Target, 7,8-dihydroneopterin aldolase from Brevundimonas: MRFERLDVFVRGLEVEAGIGVYDHEQGRLQRLVIDVTLALEPRPIEKLGDTINYETVAEAAHAIAAEGHVGLVETFAERLARACLEDGRVRRATVRIEKPGALNAVAAPGCEIVLAR

Starting design, a minibinder of 94 residues: SELRGFLQRLLARAQAFLAKFQRQVAQARAAGDPEAAADFQELEGMTKDLIGLIEEAIRLVDEPEPDPEAIRQAQKRIYRAAMEILRKRVAVQQ

Backbone model:
Amino acid sequence: MRFERLDVFVRGLEVEAGIGVYDHEQGRLQRLVIDVTLALEPRPIEKLGDTINYETVAEAAHAIAAEGHVGLVETFAERLARACLEDGRVRRATVRIEKPGALNAVAAPGCEIVLAR
Amino acid sequence: SELRGFLQRLLARAQAFLAKFQRQVAQARAAGDPEAAADFQELEGMTKDLIGLIEEAIRLVDEPEPDPEAIRQAQKRIYRAAMEILRKRVAVQQ
């Protein structure tokens, strides 16, 4: 018996961030909804130390938001994925970010990035 | 300001983590694990430093004529400190 795949995820992480390149977006915060999936080495998880603490994902997102305004949501997603990959147990980070209400008649524009080691 | 509100929420999160690391120090000591206790003590100290950086950023935002460059530098210090805490947390779990 072997594990074929082990993913750990956080869904619906809400973070306020300065985001966007348009003049009306400068100096204000927008709500981001973030989904992160981290592909780990497939193996049994027996203890808390064998898996990713989802709090570190949330704190990385808050730290990026705290640094200042980010022009593109794609940039925010890449920075979050890179932060998650600093944990050597993570083989691939998938970060999806939506900006709810940022575009009329669209539930949420956004992006998804997949970054692997 | 929106930034001030954000910094106050960030402060509350950091204070919650400080309390958590303090409990983890006590738990590690009760379990007879001095290496874990030392790791969580380091995280505790780093978190206290982060709290100070957030409080300084709030003071800068609250000045009668806030200096945008000073605020930007304070935010960069918060980011760097938060990332160092995250790196230590990951190392402790491995």

The site centred on a target helix running from E55 to E67, where the small side chains of A60, A63, A65 and A66 formed a shallow nonpolar surface among glutamates. Target E16, R28 and L29 flanked one end, and target E86 and D87 lay toward the other. The binder covered this largely acidic site with helices 1 and 3. All structures and effects on binding described here came from computation, and none was measured.

## Variant 1: I78N

The starting design served as the first reference. I78N placed a polar amide in binder helix 3, where the isoleucine had only grazed target A66. The edit was expected to reduce affinity sharply and was dropped.

No reliable binding pose emerged. So slight a contact hardly explained the loss, and the isoleucine may instead have supported the binder's own fold.

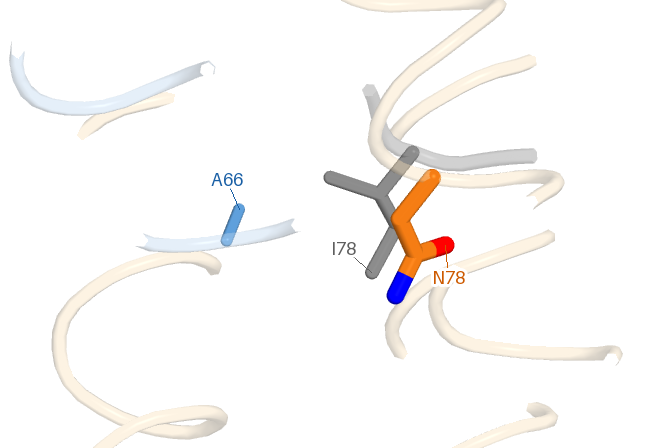
I78N beside target A66, with the old side chain in gray, the new one in orange and target residues in blue. Each close-up shows one of several predicted models, with close polar atoms joined by dashes; the discussion ignores those that don't recur across predictions.

## Variant 2: V90R

Binder V90, late in helix 3, rested against target D87 before V90R made it long and positively charged. A large drop in affinity was predicted, so the reference stayed as it was.

The binder adopted a different pose, with R90 forming a salt bridge to target E67. That pairing apparently did not make up for leaving the original arrangement.

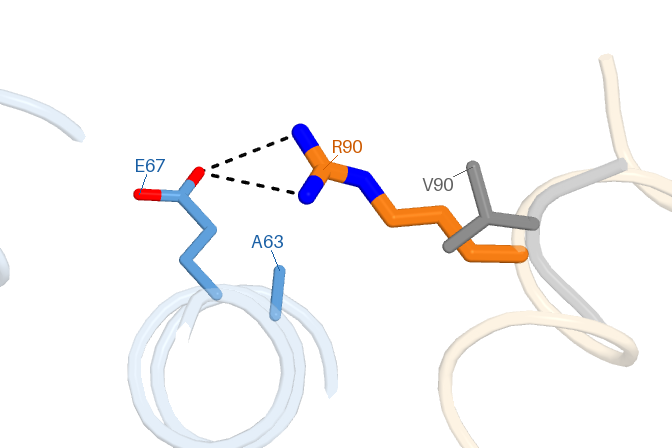
V90R with target A63 and E67, the old binder overlaid on the new pose.

## Variant 3: Y79G

Y79G removed a helix 3 tyrosine that lay against target A63, I64 and E67. This was expected to enhance affinity, and the variant became the reference.

G79 only brushed target A63, A66 and E67, while binder A82 settled onto A63. Binder F17 and K20 lost their contacts with target E55, and binder Q75 lost its hydrogen bond to the A66 backbone. Glycine usually destabilizes a helix, but removing the bulky ring probably let this one sit closer to the target.

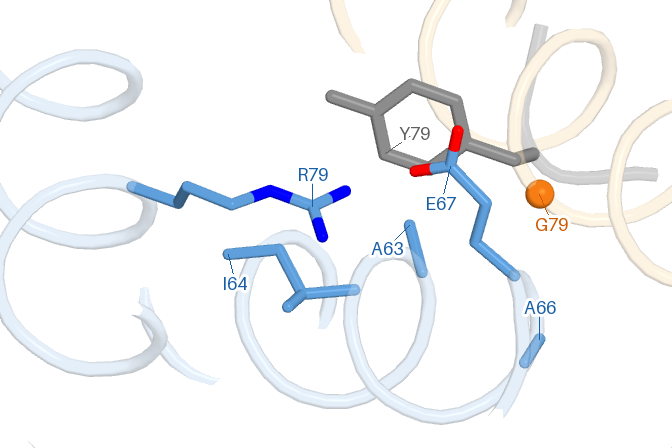
Y79G among target A63, I64, A66, E67 and R79.

## Variant 4: R87K

In helix 3, binder R87 formed a salt bridge with target E86. R87K kept the positive charge on a shorter side chain. Affinity was expected to fall, and arginine was retained.

The lysine made only marginal contact with E86. Charge alone seemed insufficient here, with the bridge probably depending on arginine's reach and its broad hydrogen-bonding tip.

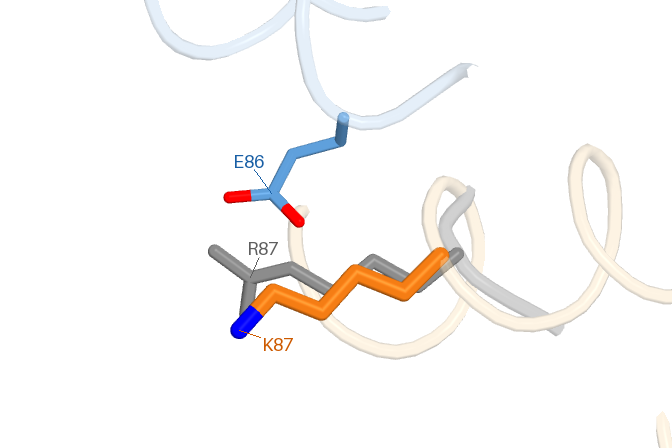
R87K next to target E86.

## Variant 5: L86E

L86E put a carboxylate in place of the helix 3 leucine that nestled against target T56, E59 and A60. The prediction was a severe loss of affinity, and the edit was set aside.

The variant could not be placed on the target with confidence. A glutamate here would probably have had to shed water against a partly nonpolar patch while being repelled by target E59.

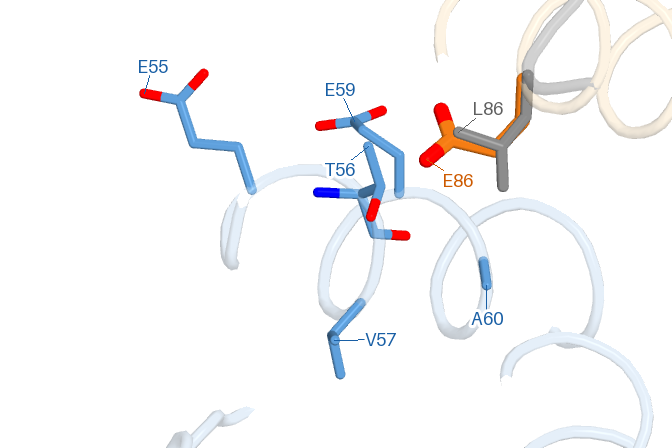
L86E overlaid on the earlier design's pose, with target E55, T56, V57, E59 and A60.

## Variant 6: L10M

Binder L10 in helix 1 leaned on target A66, and L10M exchanged it for a more flexible nonpolar residue. Predicted affinity was essentially unchanged, leaving the reference in place.

Methionine kept the A66 contact, which suggested that it filled much the same role as leucine. Binder K20 and R89 gained salt bridges to target E55, without an evident net benefit.

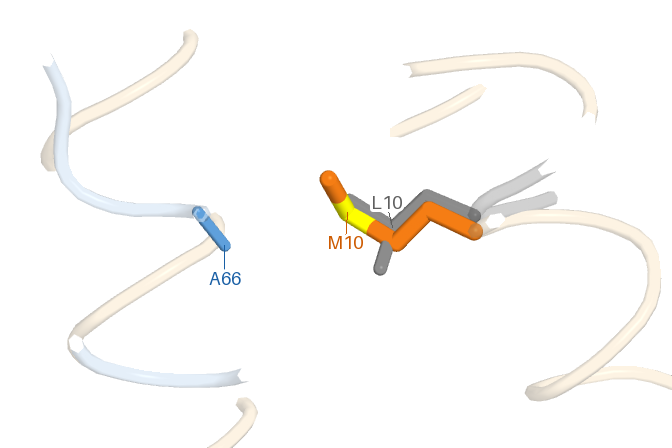
L10M beside target A66.

## Variant 7: R9H

R9H shortened the helix 1 residue that formed a salt bridge with E16, on a target strand. The edit was expected to reduce affinity and was not carried forward.

Histidine, which is mostly uncharged at neutral pH, found no lasting contact with the target. The missing bridge was the likely cost, at least within this reference's set of contacts.

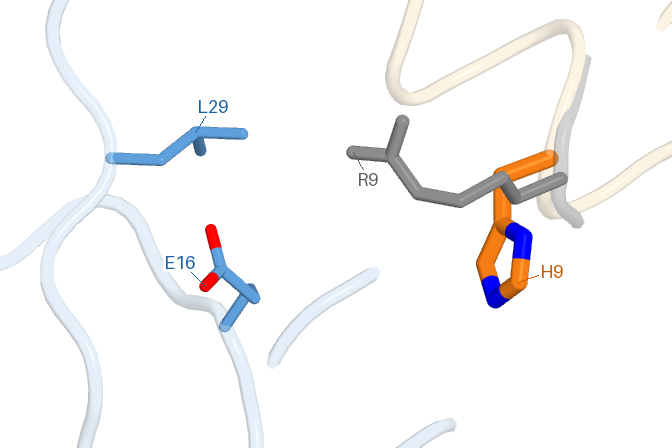
R9H with target E16 and L29.

## Variant 8: L10H

With L10H, the binder leucine resting on target A66 became a polar aromatic residue. An enhancement in affinity was predicted, and this variant, carrying Y79G and L10H, took over as the reference.

H10 touched target H62 as well as A66. Binder R13 gained a hydrogen bond to H62, and binder Q75 recovered its bond to the A66 backbone. The flat ring may have helped organize these neighbours in a way that leucine and methionine did not.

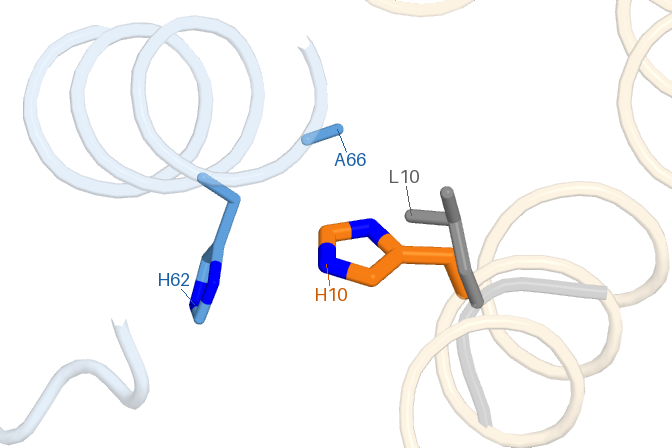
L10H alongside target H62 and A66.

## Variant 9: L86V

Binder L86 sat against target T56, E59 and A60, and L86V made it smaller while keeping it nonpolar. The edit was expected to enhance affinity, so it joined Y79G and L10H in the reference.

Valine held on to the same partners. In addition, binder K76 met target E67, and binder M83 met target A63 and I64. As at position 79, less bulk plausibly allowed helix 3 to lie more snugly along the site.

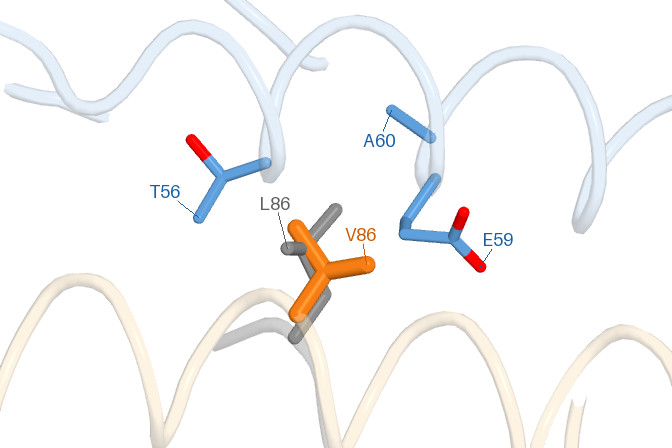
L86V against target T56, E59 and A60.

## Variant 10: V90R

V90R was made again, now in a reference whose valine contacted target T56 and D87. Little change in affinity was expected, and valine stayed.

R90 touched T56, hydrogen-bonded to the backbone of target A83 and formed a salt bridge with target E86. Binder Q93 gained a hydrogen bond to target N53, but binder V86 lost contact with T56. These changes may have balanced out. The contrast with variant 2 suggested that the intervening edits had helped the interface accommodate arginine.

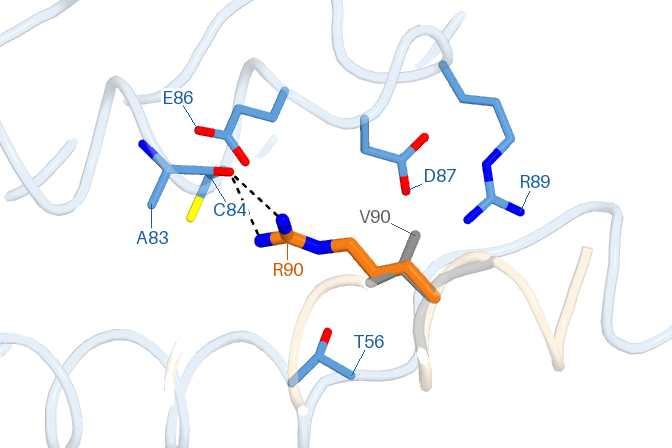
V90R among target T56, A83, C84, E86, D87 and R89.

## Variant 11: F6V

The ring of binder F6, in helix 1, spanned target E16, L29, A65 and A66. F6V substituted a short, branched side chain. Predicted affinity declined, and the reference kept its phenylalanine.

Valine reached only L29. Binder H10 lost its contact with target H62, and the hydrogen bonds from binder R13 to H62 and binder Q75 to A66 disappeared. A side chain long enough to span this part of the site appeared to matter.

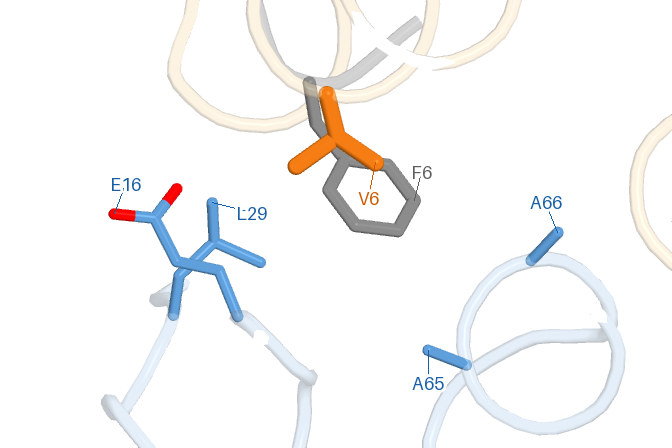
F6V with target E16, L29, A65 and A66.

## Variant 12: R9H

R9H was repeated with L10H and L86V now present, again replacing the arginine paired with target E16. This time affinity was expected to hold steady, and the reference was unchanged.

As in variant 7, H9 had no persistent partner on the target, so its own contacts did not explain the difference. Interactions gained elsewhere may have made the salt bridge more dispensable.

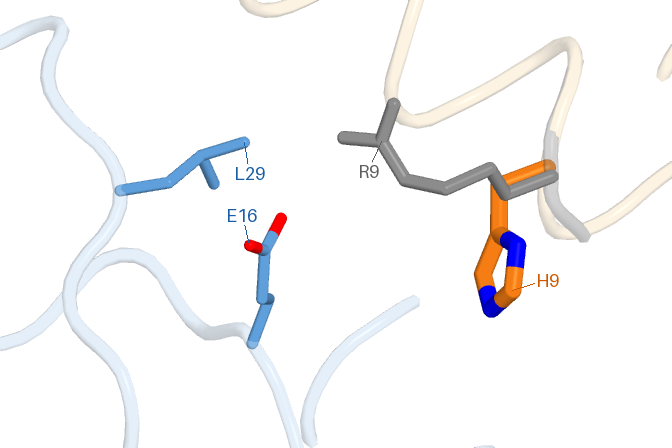
R9H near target E16 and L29.

## Variant 13: F17N

Farther along helix 1, binder F17 lay across target E55 and E59. F17N traded its ring for a small amide. The computed effect on affinity was neutral, and the edit was not adopted.

Asparagine just skimmed E59. The ring had probably contributed little, since charged glutamates offer an aromatic group limited nonpolar surface to bury.

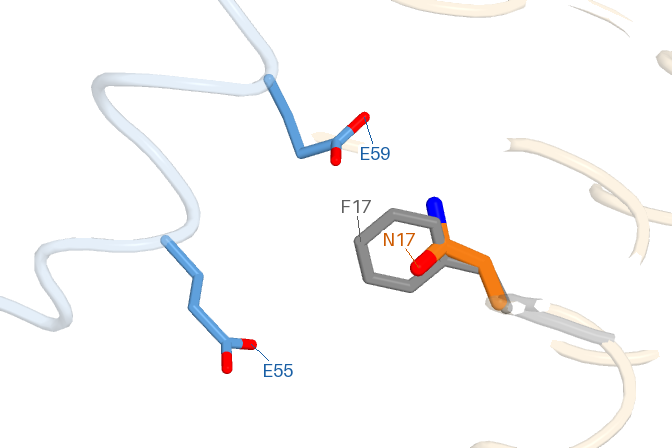
F17N beside target E55 and E59.

## Variant 14: R80Y

R80Y introduced an uncharged aromatic residue where binder R80, in helix 3, formed a salt bridge with target E67. The variant was predicted to bind about as well as the reference, which was retained.

Tyrosine made no stable contact with the target, and binder K76 also came away from E67. These interactions seemed to add little, as is common for charged contacts exposed to water.

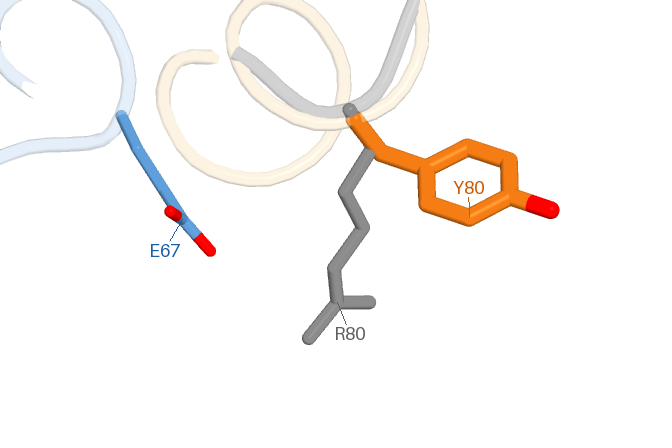
R80Y next to target E67.

## Variant 15: R80Q

The same binder arginine, paired with target E67, became a neutral polar residue in R80Q. No appreciable shift in affinity was expected, and R80 remained.

Glutamine made only glancing contact with E67. Two quite different replacements had now removed the bridge without a clear predicted penalty, strengthening the inference that it was optional.

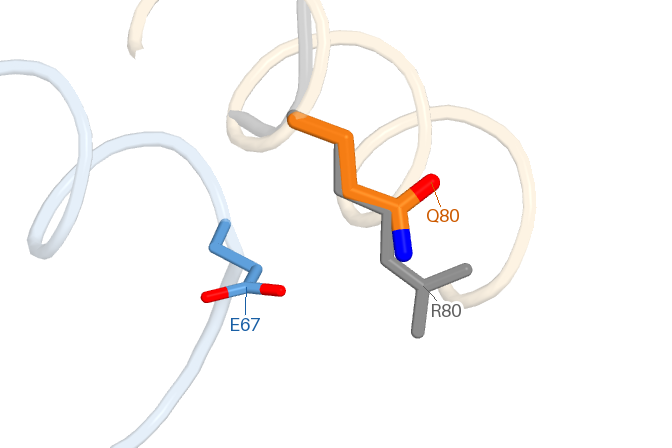
R80Q next to target E67.

## Variant 16: F6R

F6R put a long, charged side chain in place of the binder ring that touched target E16, L29, A65 and A66. Affinity was expected to stay about level, and the edit was not kept.

Arginine lay against E16 and L29 and hydrogen-bonded to the backbones of E16 and A65. Binder E2 lost contact with target R28, as did binder H10 with target H62 and A66. Unlike valine, arginine could still span the site, and its hydrogen bonds probably offset the lost packing.

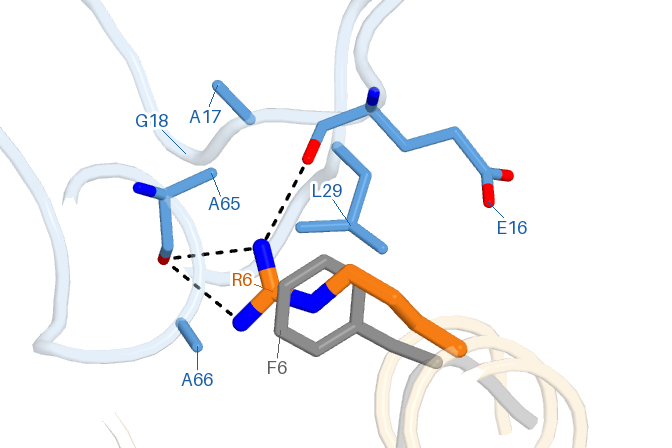
F6R among target E16, A17, G18, L29, A65 and A66.

## The final design and what the target favored

The best design overall was variant 9, which combined L10H, Y79G and L86V. Together these edits were expected to enhance affinity greatly over the starting design, and the interface was modelled with confidence.

Final sequence: SELRGFLQRHLARAQAFLAKFQRQVAQARAAGDPEAAADFQELEGMTKDLIGLIEEAIRLVDEPEPDPEAIRQAQKRIGRAAMEIVRKRVAVQQ

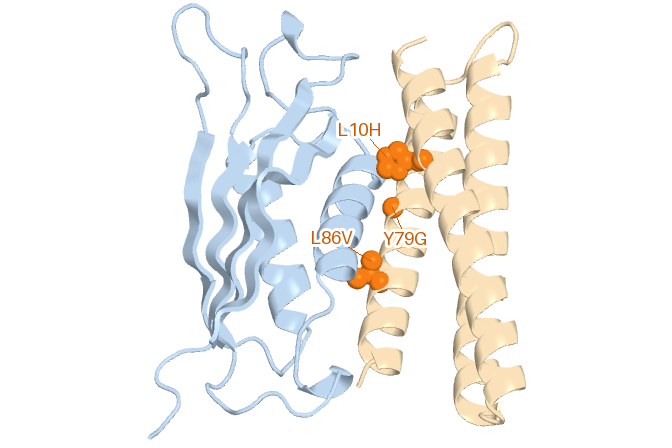
The whole final complex, with the target in pale blue, the binder in pale orange and the side chains that differ from the start as orange spheres.

Along binder helix 3, the predictions favored compact residues facing the target's alanine-rich helix: glycine over tyrosine at 79 and valine over leucine at 86, with binder A82 and M83 packing nearby. On helix 1 they favored histidine at 10, against target H62 and A66, and a large residue at 6, either phenylalanine or arginine, able to reach from target L29 to A65.

Contacts with the target's acidic residues differed in predicted value. Arginine at binder 87, paired with target E86, was preferred to lysine, whereas binder R80 and F17 were replaceable and binder R9 mattered only in an earlier reference. Arginine at binder 90 also depended on context, and was at best neutral. The choices to avoid in the binder, by these predictions, were an acidic residue at 86, asparagine in place of I78 and a side chain as short as valine at 6.